Designing a helical minibinder against a KH domain protein

A phenylalanine lies in the middle of a largely nonpolar, helical patch on the target, a KH domain-containing protein from Campylobacterales. A minibinder of 77 residues is modelled against this patch. All structures here are predictions, and every binding outcome is computed from them, not measured.

Target sequence: MVTDFIKSYTQLIALNPDAIEVEINELDENYYEIVVYCDEADLGKLIGKSGNMINALKTIINGSKAKDGKSYKLQVYAKNN

Starting binder: DKEEEFLKIAKIRDKKKQIKKLKKLAKRIKGMNKKLVKSFQELVIELVKTRKKNFSKKEEKNIKKLFRDFLEMFIDQ

This is the structural model for those sequences.
């Protein structure tokens, strides 16, 4: 499941892995939004320099499209808003 | 088998050697393309950058799980 991969990776690199929460919402037929909540200290790491980390994650989870026909939007927010 | 091989690759300190070995492992995975390999390599590079010491036993288990979760997206499950 793509959410399992996202949670596994984000928890491995996070300073505060216990704060990581992953939600998935259906926006339209075969189009989903995955939302990652993290500690404020981890937000920049999950986005990465020039968005390289969040883009790599998007590429990987959308790479399964040929198998399941689903597309994913990925959002990352800090919990301490 | 592939999970243990990935764990050994994740422990390599030399970034260039690590990337080279990761590319060789990825060639043996059905359904992989160059874009996916590059994206996964970026994630592995960041994983290595964030560690300050050797991986704990718990971290080793989680790294194997990460690779299993990655493979499951490309193997029909």
């Amino acid at each position: 499941m793509v959410t399992d991969f996202i949670k596994s990776y984000t928890q491995l690199i996070a300073l505060n892995p216990d704060a990581i929460e992953v939600e998935i919402n259906e926006l339209d037929e075969n189009y989903y939004e995955i939302v990652v909540y993290c500690d404020e200290a981890d937000l920049g790491k999950l986005i990465g320099k020039s968005g390289n980390m969040i883009n790599a994650l998007k590429t990987i989870i959308n790479g399964s499209k040929a198998k399941d026909g689903k597309s994913y939007k990925l959002q990352v927010y800090a919990k301490n808003n | 088998d592939k999970e243990e091989e990935f764990l050994k690759i994740a422990k390599i300190r030399d970034k260039k050697k690590q990337i080279k070995k990761l590319k060789k492992l990825a060639k043996r995975i059905k359904g992989m393309n160059k874009k996916l390999v590059k994206s996964f390599q970026e994630l592995v590079i960041e994983l290595v950058k964030t560690r300050k010491k050797n991986f704990s036993k718990k971290e080793e288990k989680n790294i194997k799980k990460l690779f299993r979760d990655f493979l499951e997206m490309f193997i029909d499950q």

The binder's third helix runs from target G63 and T59, across I60 and Y9, to I13. Its fourth helix covers target F5, S8 and L12. Each trial is made on, and compared with, the working design, meaning the best so far.

Trial 1. Together, S39M, E42K and F70I are a large predicted loss for binding. Binder S39 had rested against target A56, T59 and I60, E42 had grazed the site, and F70 had covered target F5 and I60. The variant cannot be placed reliably, so there are no new contacts to read, and no single edit can be blamed.

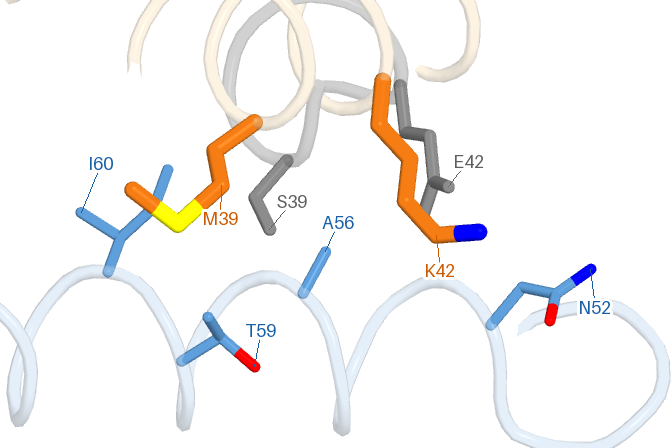
S39M and E42K near target N52, A56, T59 and I60, with old side chains gray, new ones orange and target residues blue. Here and below, any dashes link polar atoms that lie close in one sampled model; only those that persist from model to model count as bonds in the text.

Trial 2. The model says E46P, L66V and F70L jointly weaken the interface. Binder P46 and L70 keep their predecessors' partners, but the shorter V66 no longer reaches target F5. Lost packing or a helix strained by proline could each contribute.

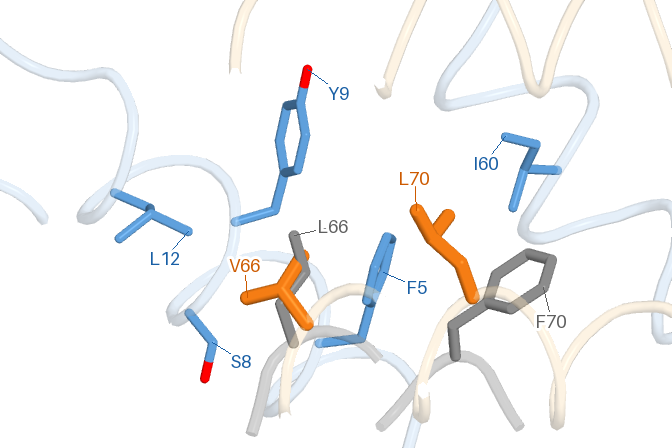
L66V and F70L beside target F5, S8, Y9, L12 and I60.

Trial 3. With L43I, the binder is expected to bind about as before. Isoleucine keeps target F5, Y9, L57 and I60, trades A56 for M53, and preserves the backbone hydrogen bond to Y9. The pocket seems to accept either isomer, and the working design retains leucine.

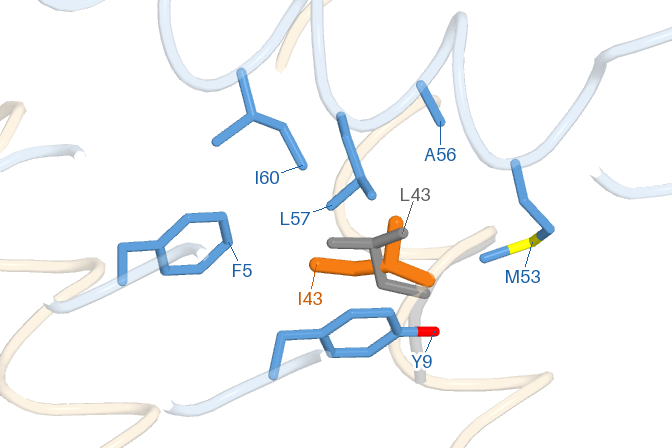
L43I among target F5, Y9, M53, A56, L57 and I60.

Trial 4. E46D is a large loss for predicted binding. Binder E46 had lain against target M53, and with the shorter acid the model finds no dependable arrangement. That contact alone does not explain so large an effect.

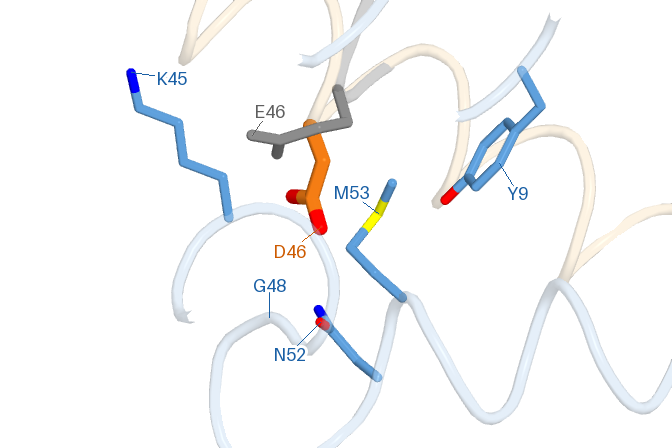
E46D near target Y9, K45, N52 and M53.

Trial 5. In the model, L43N greatly weakens the interface, leaving no trustworthy placement. Binder L43 had nestled among target F5, Y9, A56, L57 and I60, where a polar amide would probably shed water without finding enough hydrogen-bond partners. The starting sequence remains the working design.

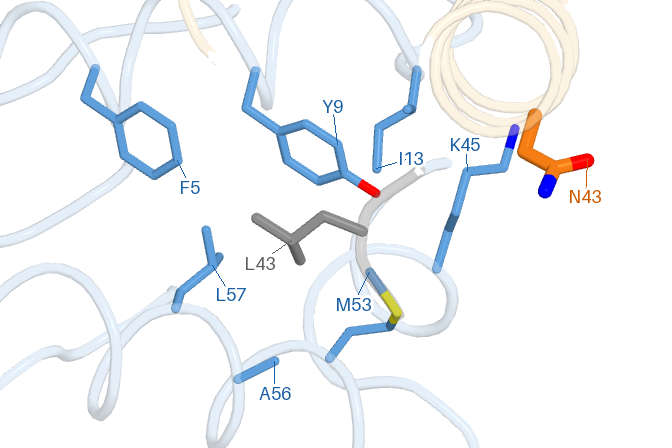
L43N, overlaid on the earlier design's pose, among target F5, Y9, M53, A56 and L57.

Trial 6. Given T50V, R51H and E59Q, the binder is predicted to bind more readily. Binder H51 hydrogen-bonds to the backbone of target L12, where arginine had no lasting contact. Binder V50 keeps target I13 and K45, while Q59, like the glutamate, only brushes L12. The new bond is a plausible cause, though not isolated, and all three edits carry forward.

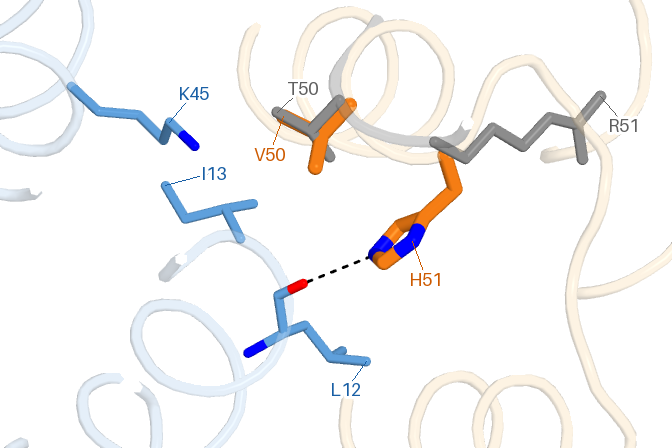
T50V and R51H beside target L12, I13 and K45.

Trial 7. I63A is a computed loss for binding. Binder I63 had leaned on target L12, which alanine cannot steadily reach, and binder L47 also loses target I13. This end of the interface appears to need the bulk, so isoleucine stays.

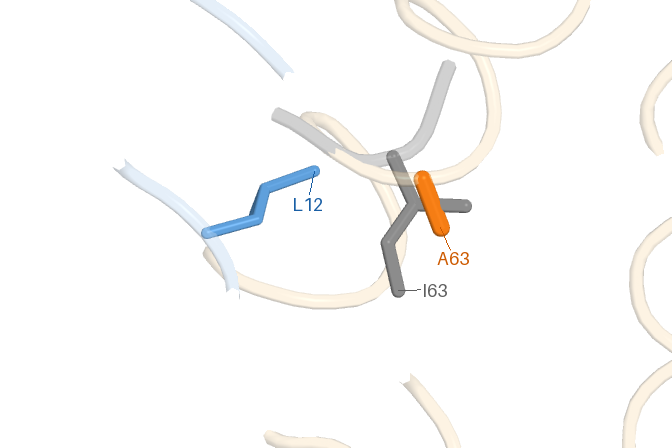
I63A beside target L12.

Trial 8. The model says S39G weakens the interface. Serine had fitted against target A56, T59 and I60, whereas glycine only skims A56 and I60. Removing the side chain probably costs both packing and helix stability, and the edit is dropped.

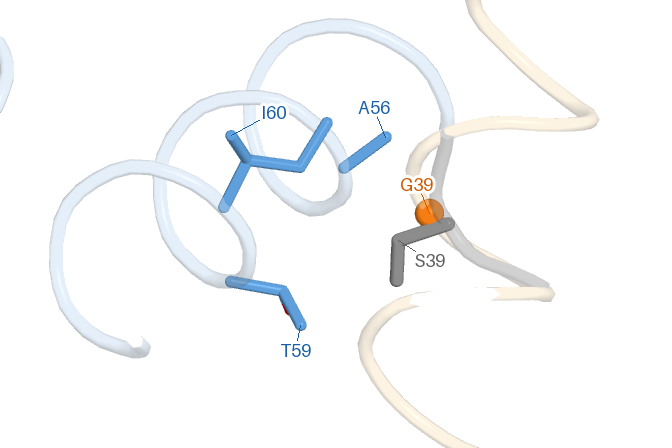
S39G facing target A56, T59 and I60.

Trial 9. Carrying F40N, L66A and F74M, the binder is expected to bind far less readily, and no reliable complex emerges. Binder F40 had touched target F5 and I60, L66 had spanned F5, S8, Y9 and L12, and F74 had met I60 and G63. Losing so much nonpolar surface is the likely cause, though each edit's share is unknown.

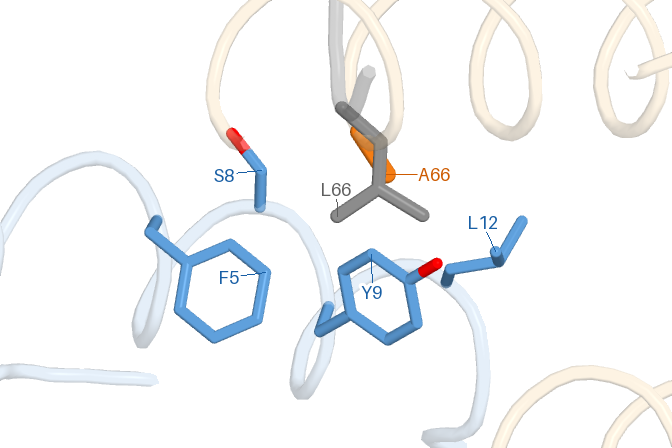
L66A facing target F5, S8, Y9 and L12.

Trial 10. E46D, tried on the present working design, is about binding-neutral in the model. Aspartate meets target M53 just as glutamate does. The same edit was very damaging in trial 4, so its effect may depend on the surrounding sequence. Glutamate is retained.

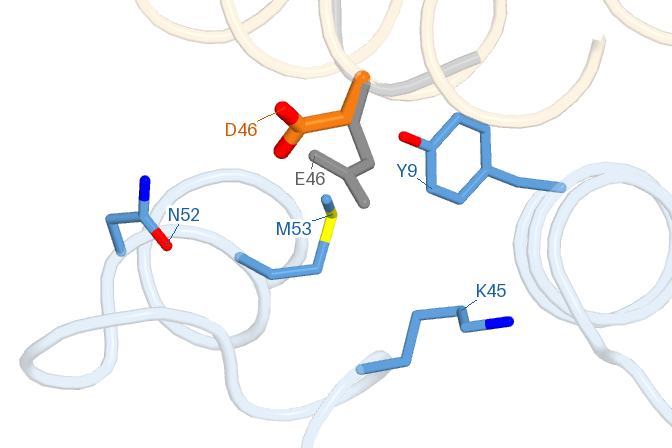
E46D near target Y9, K45, N52 and M53.

Trial 11. F70R weakens the modelled interface. Arginine still lies on target F5 and I60, but binder N62 and L66 lose target L12, and binder K65 loses its hydrogen bond to target S8. A charge on this nonpolar surface may unsettle the fourth helix, and the edit is set aside.

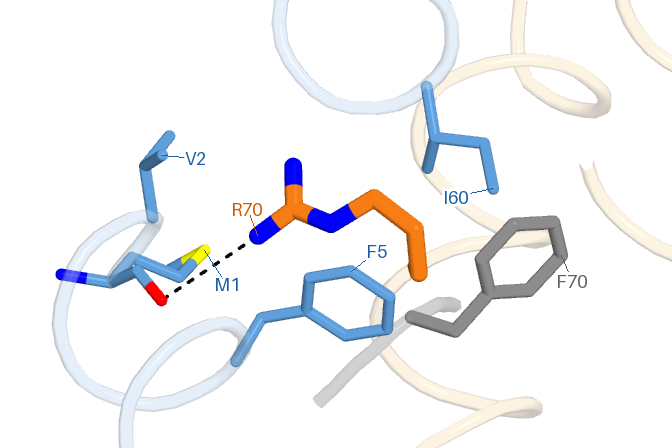
F70R near target M1, V2, F5 and I60.

Trial 12. With E42F, the binder is predicted to bind more readily. Glutamate had hardly reached target N52, M53 and A56, and the ring now settles against them all. The added nonpolar cover apparently outweighs the contact lost between binder L43 and target I60. F42 joins the working design.

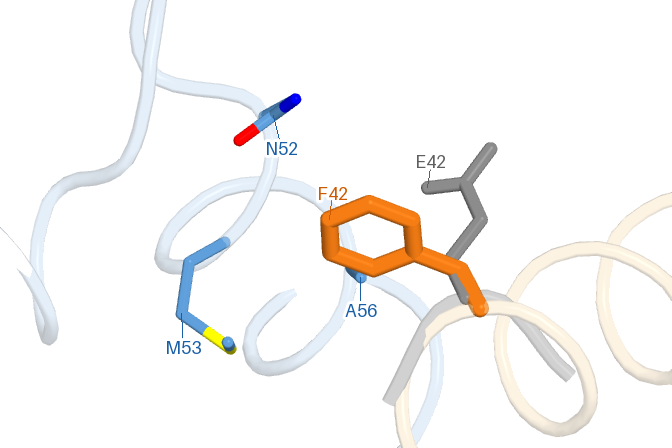
E42F beside target N52, M53 and A56.

Trial 13. L36V, S39A and M73L together are predicted to be roughly binding-neutral. Binder A39 keeps serine's partners, V36 draws back from target T59, I60 and G63, and L73 holds target V2 and F5 but loses I61. Binder L43 regains target I60, so gains and losses may cancel. None of the edits is kept.

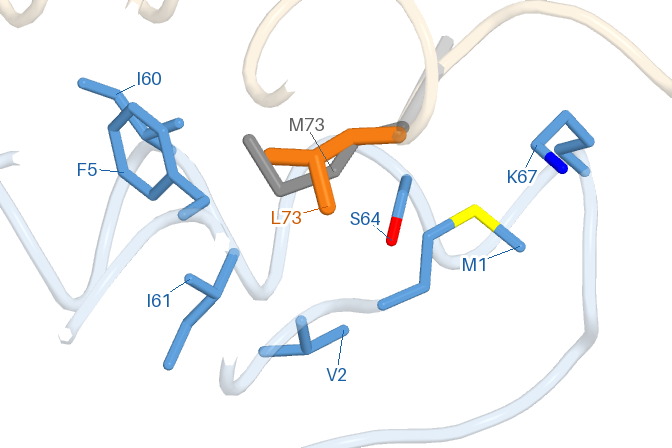
M73L near target V2, F5, I60, I61 and S64.

Trial 14. The model says D69N strengthens the interface. Binder D69 had held its negative charge close to target D4. Asparagine keeps the packing against target D4 and F5 and the hydrogen bond to S8, and adds one to the backbone of D4. That bond and the relief of repulsion probably account for the gain, although binder K65 loses its bond to target S8. N69 carries forward.

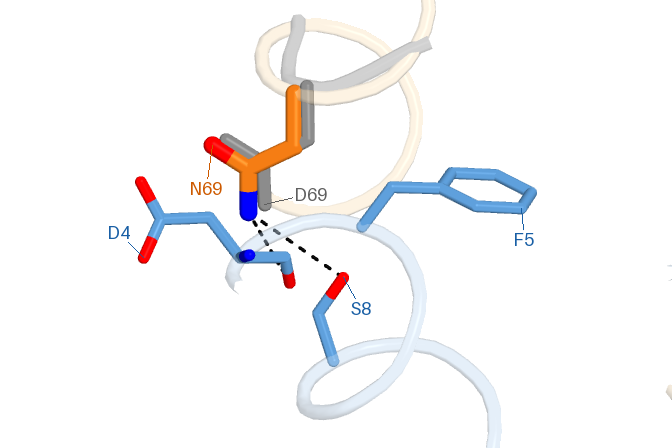
D69N beside target D4, F5 and S8.

Trial 15. With L36V alone, the binder is expected to bind less readily. Leucine had spanned target T59, I60 and G63, while valine reaches only I60. New packing by binder F40 and L43 apparently fails to compensate. In trial 13, the companion edits or the different background may have hidden this cost.

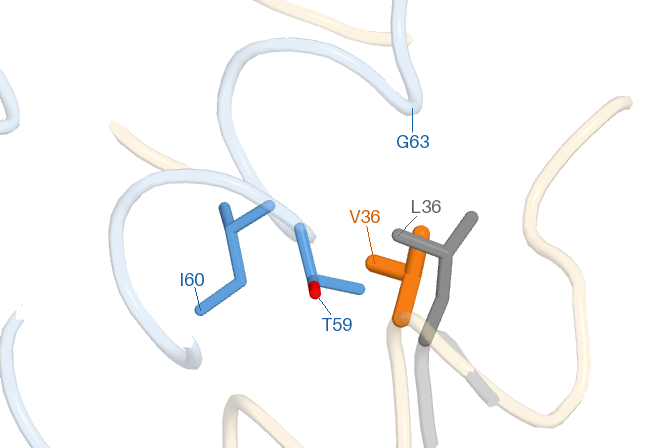
L36V facing target T59, I60 and G63.

Trial 16. E46Q is computed to be about binding-neutral. Glutamine rests on target M53 as glutamate does, suggesting that this contact does not need a charge. The working design keeps E46.

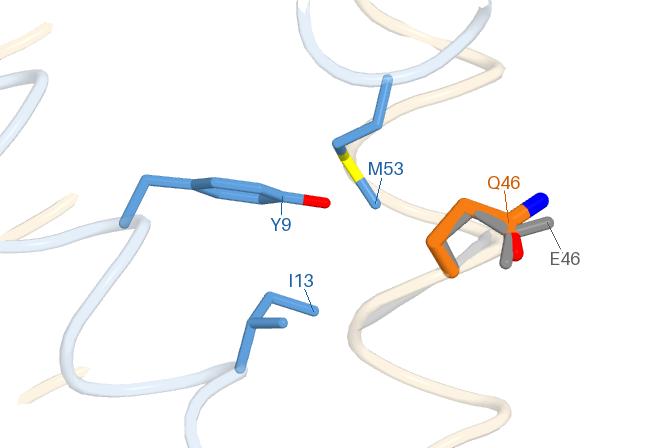
E46Q near target Y9, I13 and M53.

Trial 17. L36I weakens the predicted interface. Isoleucine retains target G63 but gives up T59 and I60, even as binder F40 and L43 gain contacts. Since it matches leucine in size, shape is the likely problem: like valine, it branches next to the backbone. Leucine stays.

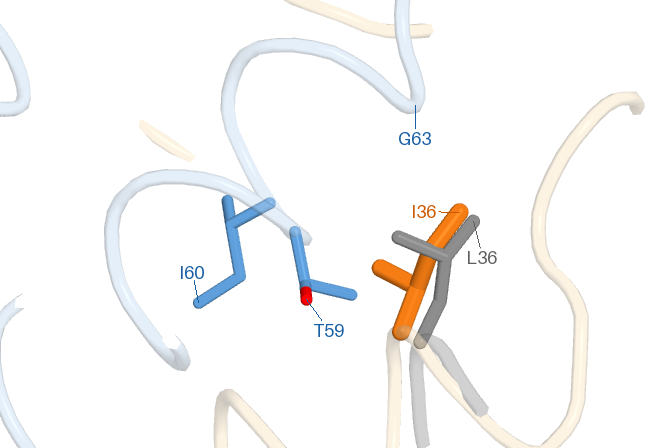
L36I facing target T59, I60 and G63.

Trial 18. After I63L, the binder is predicted to bind less readily. Leucine only grazes target L12, where isoleucine had sat snugly, and binder M73 loses target I61, although binder F40 and L43 add packing. Here the branching of isoleucine seems the better fit, and the edit is not kept.

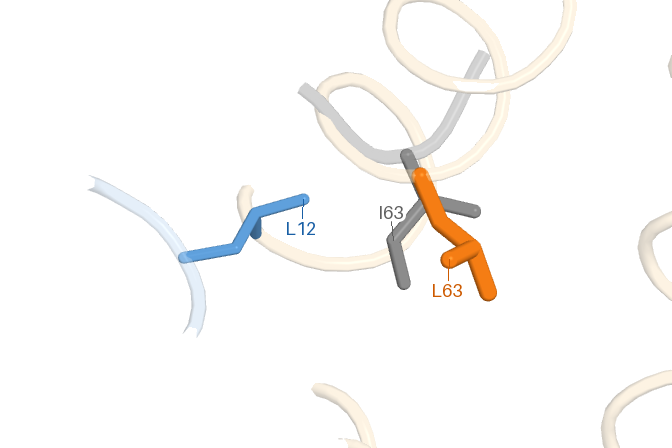
I63L beside target L12.

The best design overall is that of trial 14, carrying E42F, T50V, R51H, E59Q and D69N. Its predicted binding is far better than the starting design's, and its interface is modelled with confidence.

Final binder: DKEEEFLKIAKIRDKKKQIKKLKKLAKRIKGMNKKLVKSFQFLVIELVKVHKKNFSKKQEKNIKKLFRNFLEMFIDQ

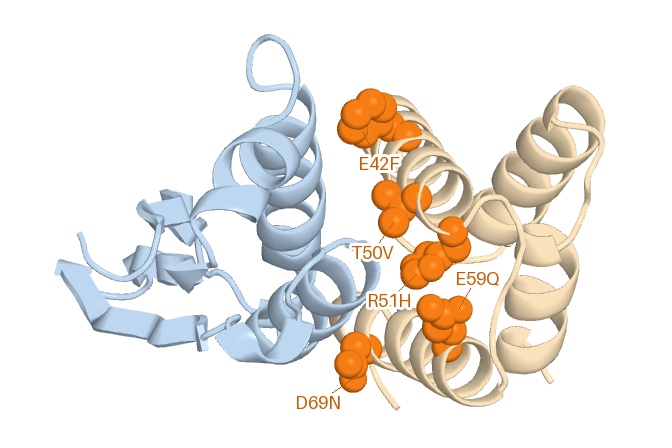
The final complex, with the target pale blue, the binder pale orange and side chains that differ from the start as orange spheres.

For this target, the predictions favor a nonpolar core over F5, Y9 and I60, supplied by leucine or isoleucine at binder position 43, F70 and L66, the last tested only alongside other edits. At the flanks they favor particular shapes: leucine at binder position 36, against target T59, I60 and G63, and isoleucine at 63, against target L12. Binder position 39 suits a small side chain, serine or perhaps alanine, and 46 accepts glutamate or glutamine.

Around the rim, the predictions favor an aromatic ring at binder position 42, over target N52, M53 and A56, and a neutral amide at 69, beside target D4 and S8. Binder V50, H51 and Q59 are supported as a set, with the histidine bonding to the backbone of target L12. In the binder, the predictions argue against polar or charged groups at 43 and 70, an acid at 69, glycine at 39, and shortened or rebranched side chains at 36 and 63. Aspartate at 46 is a risk, tolerated in one background but not in another.